Designing a minibinder for a NifB/NifX family protein

An arginine, long and positively charged, sits in a loop of our target, a NifB/NifX family molybdenum-iron cluster-binding protein from Geomonas. Nearby lie hydrophobic side chains on helices and strands. All structures and binding outcomes here are computed predictions, and none comes from an assay.

The target sequence: MELRVALASSDGIVVDQHFGRATRFSIYRLTDGGWEHLEDRDNIPACAGQEHADGMLEQTAEVISDCRGVAVARIGVTAMDVLLARRIFPFVLELPVGEALQVLQKSKLIHRAIKS

The starting binder, 78 residues long: SEEEEEISDPAVSIMYLVAVEFMEALRSGDDEEVEELIEFANSPEKIKALERLEEFFERRGKEELLRAVRELLRRVRQ

Backbone model:
């Protein structure tokens, strides 16, 4: 199956949004030629901004349910649980999109993220 | 209130994923993966991230992940 990732980015240039407050995700798929931008998906965030809005976190996870990874600037512990239950792996990567995509491409990022 | 806890430290973020992988490797009896994760976690920065995760999981009542983090810490500290 093709690998898709989501980037929580307000402008498509930098990963800049907290998962629970994300208004937009840029979706990329990995091809033999590198990453291909598929689309941007708007999201109505859990606007309460609170961990008590678990149903809204599930809705946000559903927006990116076809993705194996998501890059965010920050993420709450409850959102970690929601995403991991769906086998969507969240990475804290407040970076330009191109750099975030390089990190995401390597699914065994543990070694790089901790020591780079 | 605990649901407002955030992860913004990349080391904590990645070691959270490592804790999940370690728990799954223990459950499946995948000894090779267990040893790889122990070797990966063996540095001061990663150990500190695991210690912070221990506190997170304890406060949140994540008993299975808490046990996994404690076991991983025990093994790297040997």
């Amino acid at each position: 199956m093709e690998l898709r990732v989501a980037l929580a980015s307000s402008d498509g240039i930098v990963v800049d949004q907290h998962f629970g407050r994300a208004t937009r995700f840029s979706i990329y798929r990995l091809t033999d030629g590198g990453w291909e931008h598929l689309e941007d998906r708007d999201n109505i965030p859990a606007c309460a901004g609170q961990e008590h809005a678990d149903g809204m976190l599930e809705q946000t996870a559903e927006v990116i349910s076809d993705c194996r990874g998501v890059a965010v600037a920050r993420i709450g512990v409850t959102a970690m649980d929601v995403l991991l239950a769906r086998r969507i792996f969240p990475f804290v990567l407040e970076l330009p999109v191109g750099e975030a995509l390089q990190v995401l491409q390597k699914s065994k990022l543990i070694h790089r993220a901790i020591k780079s | 209130s605990e649901e407002e806890e955030e992860i913004s430290d990349p080391a904590v973020s990645i070691m959270y994923l490592v804790a999940v992988e370690f728990m799954e490797a223990l459950r499946s009896g995948d000894d090779e993966e267990v040893e790889e994760l122990i070797e990966f976690a063996n540095s001061p920065e990663k150990i500190k991230a695991l210690e912070r995760l221990e506190e997170f999981f304890e406060r949140r009542g994540k008993e299975e992940l808490l046990r996994a983090v404690r076991e991983l810490l025990r093994r790297v500290r040997q």

That arginine is Arg74. Every substitution is made in the binder, and each design is compared with the reference, the best design so far.

1. Is E4D good or bad for binding? Neither, by prediction. The binder's loop residue Glu4 only grazes the target's Gln50, while the shorter Asp4 hydrogen-bonds to the target's Thr78. The new bond brings no clear gain, so the starting design remains the reference.

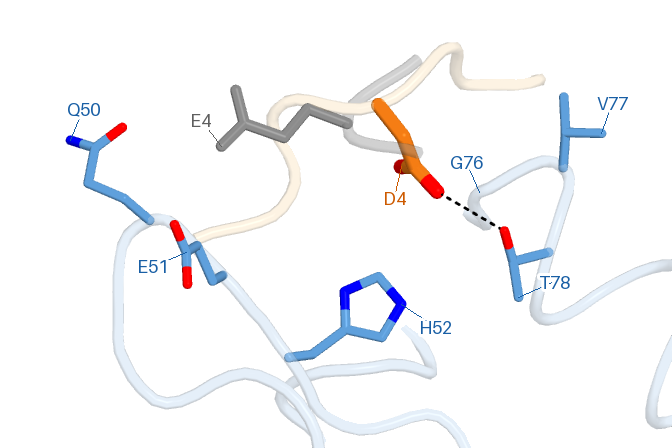
E4D near the target's Gln50 and Thr78, with the old side chain gray, the new one orange and target residues blue. Only one of the repeated predictions is pictured each time, with dashes for its possible hydrogen bonds; the text goes by what most predictions agree on, which may be fewer bonds.

2. What about E33F, a good idea or a bad one? Good; predicted affinity rises. Glu33, in the binder's second helix, has no lasting target contact, but Phe33 packs against the target's Arg112. An aromatic face suits arginine's flat, charged end, which may explain the gain. This becomes the reference.

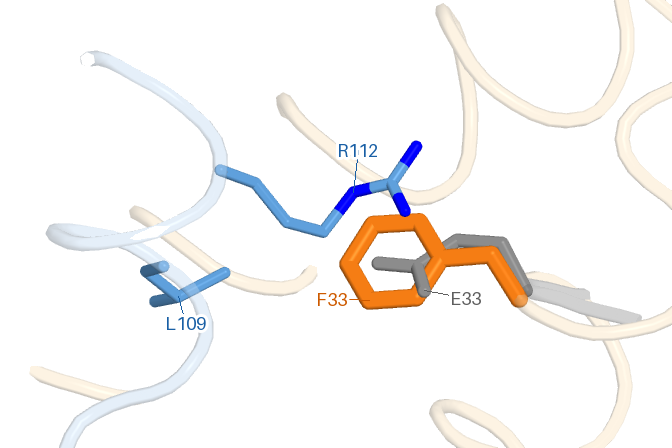
E33F beside the target's Leu109 and Arg112.

3. What does S1Y/D9F/L17Y/E21V do to binding? It weakens predicted binding, and the reference stands. In the binder's first helix, Leu17 packs against the target's Leu84, Phe89, Pro90, Phe91 and Leu109. Tyr17 gives up Leu84 and Pro90, though it hydrogen-bonds to the Leu109 backbone. Val21 loses Glu21's packing on Phe89 and Leu109, Phe9 merely brushes the target's Val92, and position 1 stays free. Lost packing may matter, but no single substitution can be blamed.

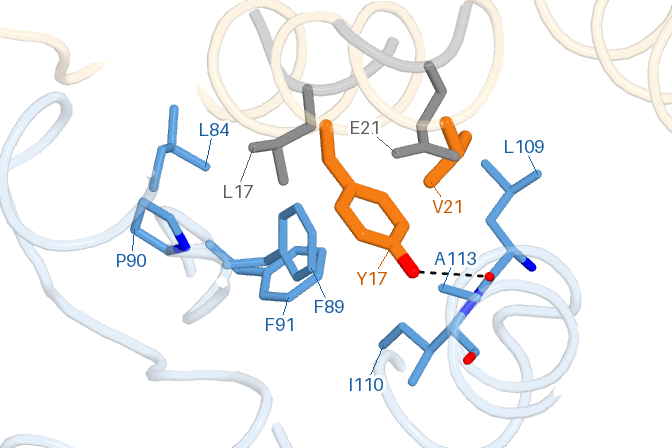
L17Y/E21V with the target's Leu84, Phe89, Pro90, Phe91 and Leu109.

4. True or false: the S13V design and the reference bind about equally? True, as modelled. Ser13, in the binder's first helix, hydrogen-bonds to the backbone of the target's Pro90 and Val92. Valine has no hydroxyl for this, but keeps the packing on Val92 and adds the target's Met80, which the binder's Ile7 lets go. The exchanges seem to cancel, and we keep serine.

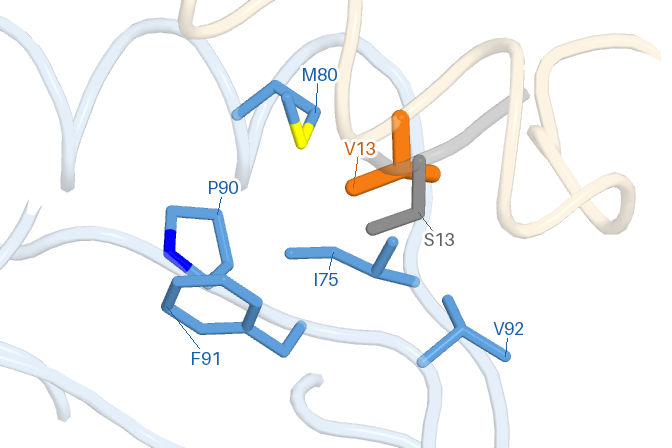
S13V among the target's Met80, Pro90 and Val92.

5. If you tried E36D, what would you anticipate? Essentially no change is predicted. Glu36, in the binder's second helix, just reaches the target's Lys108, and the shorter aspartate makes no steady contact. There is apparently little to lose, and Glu36 stays.

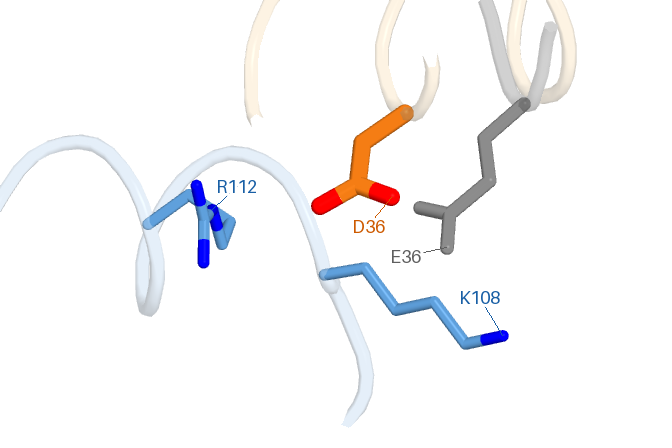
E36D near the target's Lys108 and Arg112.

6. Where does S1L land relative to the reference? On par in computed binding. Neither serine nor leucine at the binder's tip holds on to the target, so the added hydrophobic surface has no partner. We leave it behind.

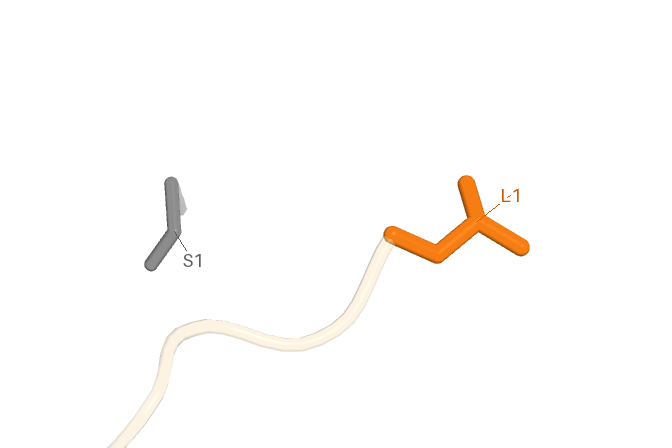
S1L, with no target residue close enough to draw.

7. Is I7G/S8E/E21L/F33E good or bad for binding? Bad, by prediction, so the reference holds. The binder's Ile7 pairs its backbone with the target's Ile75 and packs on Met80; flexible Gly7 does neither. The pose shifts, and the backbone bond from the binder's Glu5 to the target's Val77 also goes. Glu8 and Glu33 form salt bridges with the target's Arg74 and Arg112, while Leu21 keeps Leu109 but loses Phe89. The new charge pairs may not repay a loosened loop, though reversing the helpful E33F could also contribute.

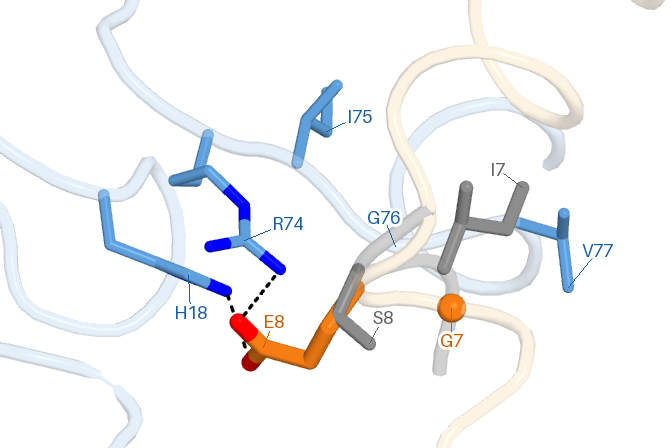
I7G/S8E beside the target's His18, Arg74, Ile75 and Val77.

8. Now E6V: good idea or bad? Good; computed affinity rises, and we have a new reference. The binder's Glu6 hydrogen-bonds to the target's His18, forms a salt bridge with Arg74 and packs on Ile75, whereas Val6 has no steady contact. The binder's Glu4 takes over His18 and Ile75, but the loop loses its backbone bonds to Ile75 and Val77. These contacts do not readily explain the gain.

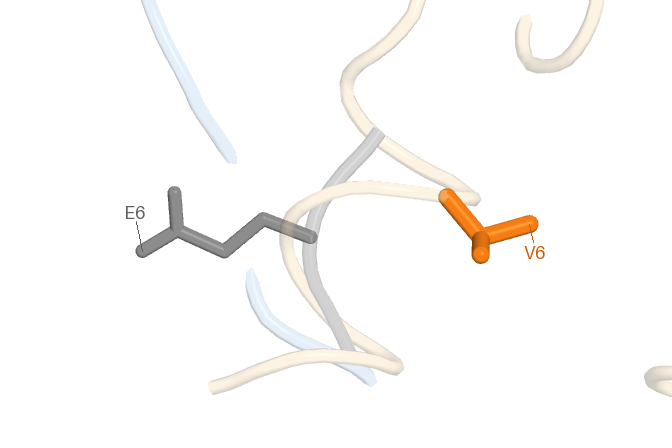
E6V, shown without any target residues.

9. What does S8T/S13A do to binding? The prediction is weaker binding, and the pair is dropped. The binder's Ser8 packs on the target's Arg74 and hydrogen-bonds to the Ile75 backbone; branched Thr8 keeps only the packing. Ala13 rests on the target's Val92 as serine does, while the binder's Glu4 moves from His18 toward Val77 and Thr78. The lost bond is a possible cause, but neither substitution is isolated.

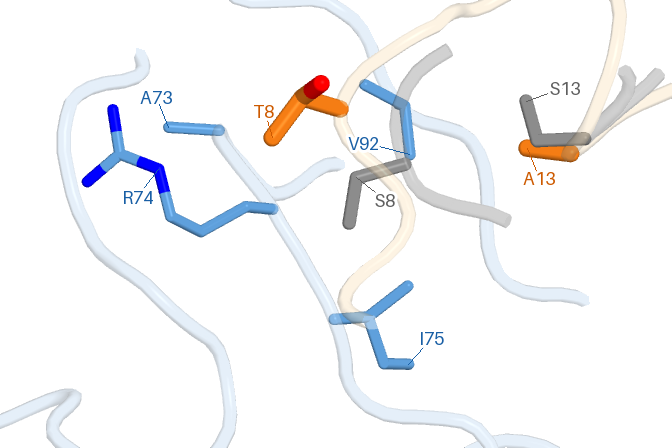
S8T/S13A with the target's Arg74, Ile75 and Val92.

10. True or false: R60Q binds about as well as the reference? True, in the prediction. Arginine and glutamine in the binder's third helix both pack on the target's Val77, a contact that needs no charge. The pose shifts, restoring the binder's backbone bond to the target's Ile75 but pulling its Glu4 off His18. Arg60 stays.

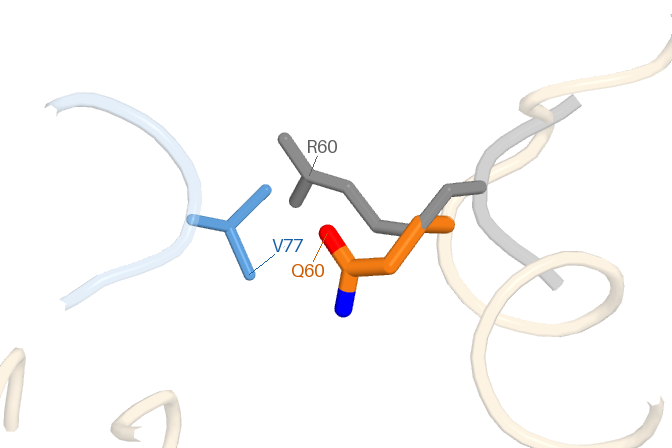
R60Q beside the target's Val77.

11. What would you anticipate from E4D/S13A/E21L/F56W? A predicted improvement, and all four enter the reference. The binder's Asp4 leaves the target's His18 and hydrogen-bonds to the Val77 and Thr78 backbone and the Thr78 side chain, a typical arrangement for aspartate at the start of a helix. The binder's Glu5 and Ile7 regain their backbone bonds. Ala13 still meets the target's Val92, Trp56 replaces phenylalanine against Val77, and Leu21 touches Phe89 and Leu109 more lightly than glutamate. A better-seated loop may help, but E4D alone was neutral earlier, so credit belongs to the set.

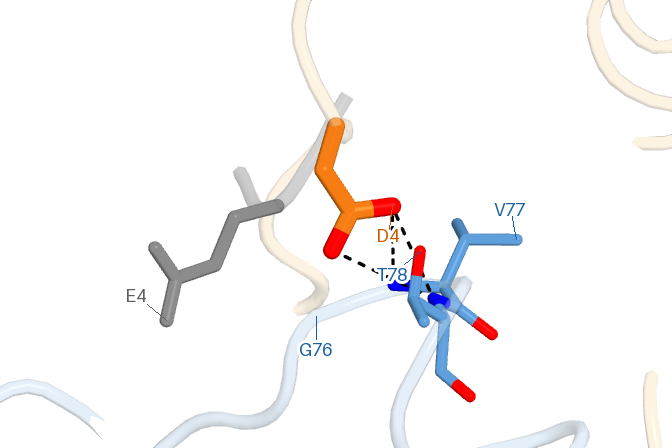
E4D beside the target's Gly76, Val77 and Thr78.

12. Where does K46R land? Level with the reference in predicted binding. This third-helix position of the binder keeps its positive charge and has no steady target contact either way. Lys46 is retained.

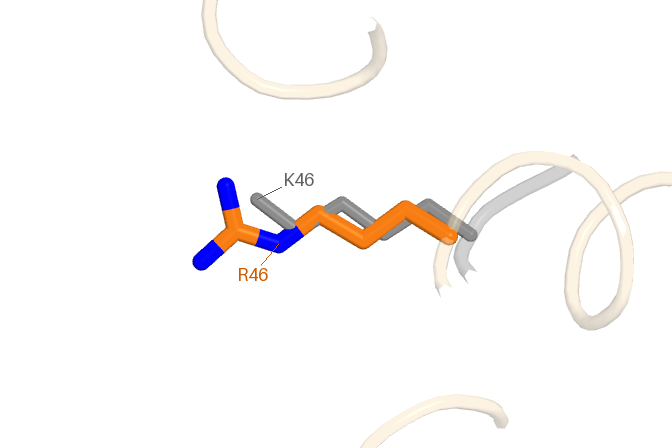
K46R, with no target residue in range.

13. Is D9S/L17S good or bad for binding? Good, as modelled, and both are carried forward. Position 9 of the binder loses its charge and still skims the target's Val92. Leu17 packs on the target's Leu84, Phe89, Pro90 and Phe91, while little Ser17 only brushes that patch. Thinner packing does not explain the gain; removing an acid or relieving crowding might, but we cannot separate the two.

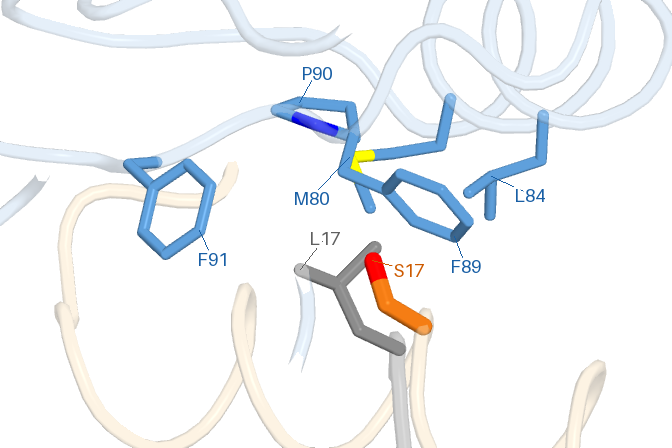
L17S facing the target's Met80, Leu84, Phe89, Pro90 and Phe91.

14. And I38V, good idea or bad? Neither; predicted binding holds steady. Trimming a methyl group from the binder's second helix leaves position 38 without target contact, as before. The binder's Val20 picks up the target's Leu84 to no clear benefit, and the reference is unchanged.

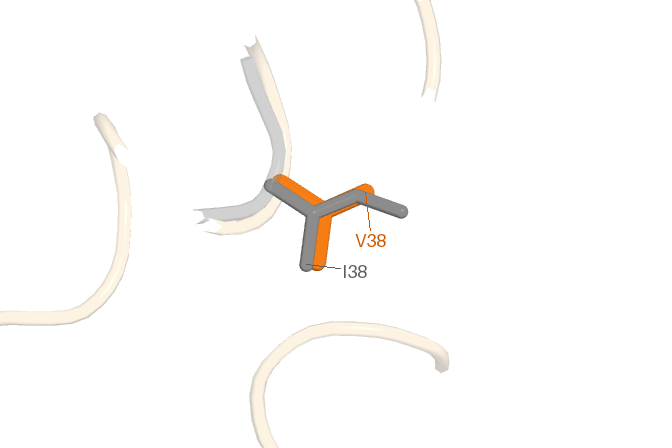
I38V, with no target residue near enough to show.

15. What does D31E/W56I do to binding? It strengthens predicted binding, giving a new reference. Neither acid at position 31, in the binder's second helix, engages the target. Trp56 packs on the target's Val77; the smaller Ile56 scarcely reaches it, and the binder's Glu5 now packs there. Less bulk may let the loop settle, though D31E could contribute too.

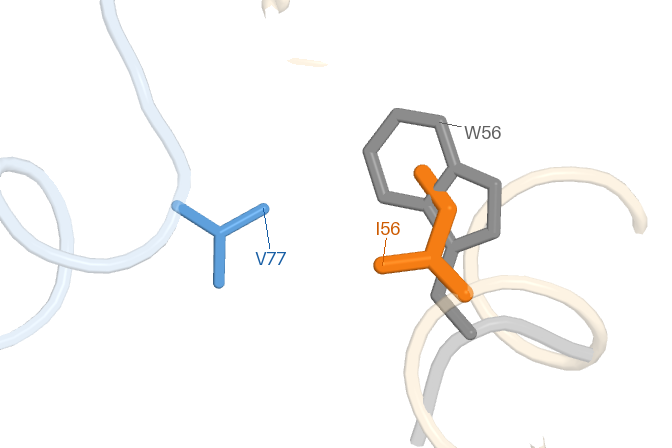
W56I beside the target's Val77.

16. True or false: S8T/S9D/S17P/S28A and the reference bind about equally? False; the design is predicted to bind far worse and is discarded. The binder's Thr8 and Asp9 lose the serines' light contacts around the target's Arg74 and Val92, and position 28 stays free. Pro17 adds the target's Met80 and Leu84 to serine's Phe89 contact, but proline lacks the backbone hydrogen a helix needs. Distortion could explain why the binder's Ile7 leaves Ile75 and Met80 and its Pro10 leaves Val92, although four substitutions share the result.

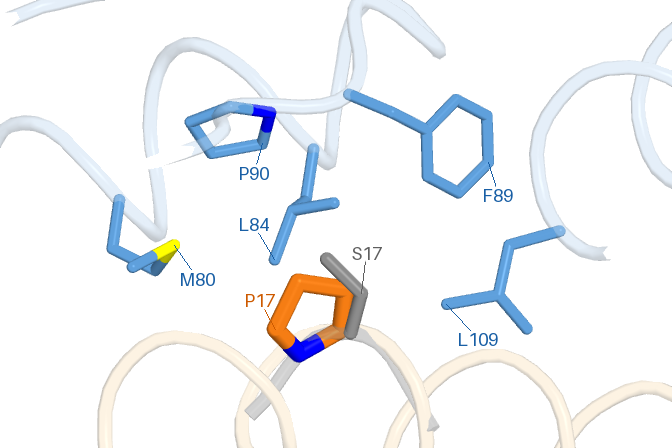
S17P facing the target's Met80, Leu84 and Phe89.

17. What would you anticipate from D4I/V6W/A13L/V18W? A large predicted decline, so the reference stays. The binder's Ile4 cannot make aspartate's hydrogen bonds to the target's Val77 and Thr78. The larger Trp6, Leu13 and Trp18 add packing on the target's His18 and Ile75, on Met80, and on Lys108 and Leu109, respectively. Yet the binder's Ile7 again slips off Ile75, and its Pro10 off Val92. Together, lost bonds and extra bulk plausibly unseat the loop.

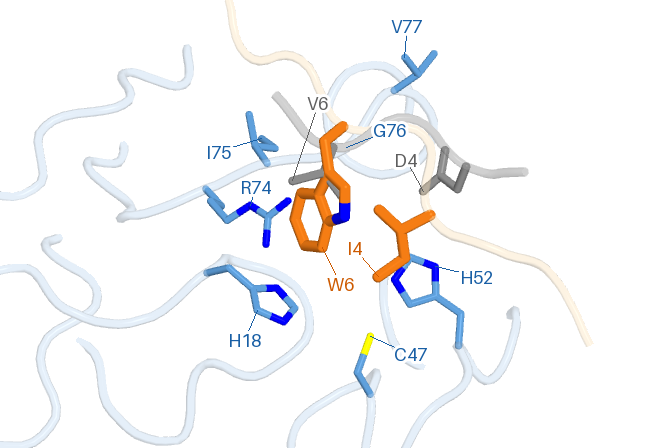
D4I/V6W near the target's His18, Arg74, Ile75, Gly76 and Val77.

The best overall is design 15, carrying E4D/E6V/D9S/S13A/L17S/E21L/D31E/E33F/F56I. It is predicted to bind far better than the start, with a confidently modelled interface.

Its sequence: SEEDEVISSPAVAIMYSVAVLFMEALRSGDEEFVEELIEFANSPEKIKALERLEEIFERRGKEELLRAVRELLRRVRQ

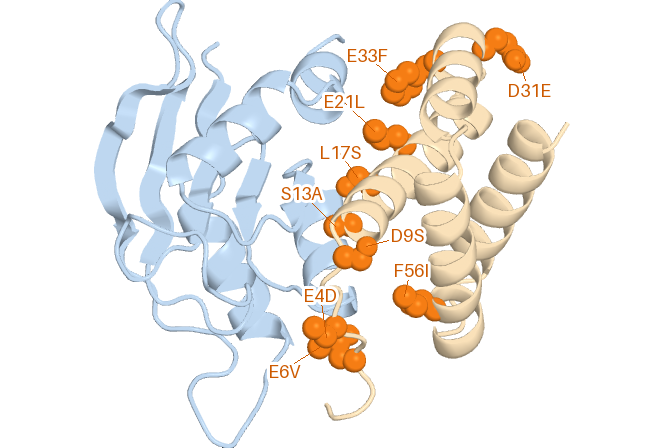
The final complex, with the target pale blue, the binder pale orange and side chains that differ from the start as orange spheres.

So what does this target want? The predictions favor a binder loop lying along it: a hydrogen-bonding Asp4 at the target's Val77 and Thr78, backbone pairing from Glu5 and Ile7, and a hydrophobic Ile7 against Ile75 and Met80. Beside the target's Arg74, they prefer valine to glutamate at position 6.

They also favor small residues at binder positions 13 and 17, facing the target's Val92 and Phe89, and a moderate-sized Ile56, though these arrive in combinations. Aromatic Phe33 against the target's Arg112 helps on its own. The binder's Tyr16 packs on the target's Val77, Met80 and Leu84 and hydrogen-bonds to Asp81, while Glu24, Glu36 and Lys62 pair with the target's Arg87, Arg112 and Asp81. The worth of these particular contacts is untested.

The predictions argue against combinations that put glycine at 7, threonine at 8 or proline at 17, or that load the loop and first helix with bulky hydrophobic residues. More contacts alone do not ensure better predicted binding.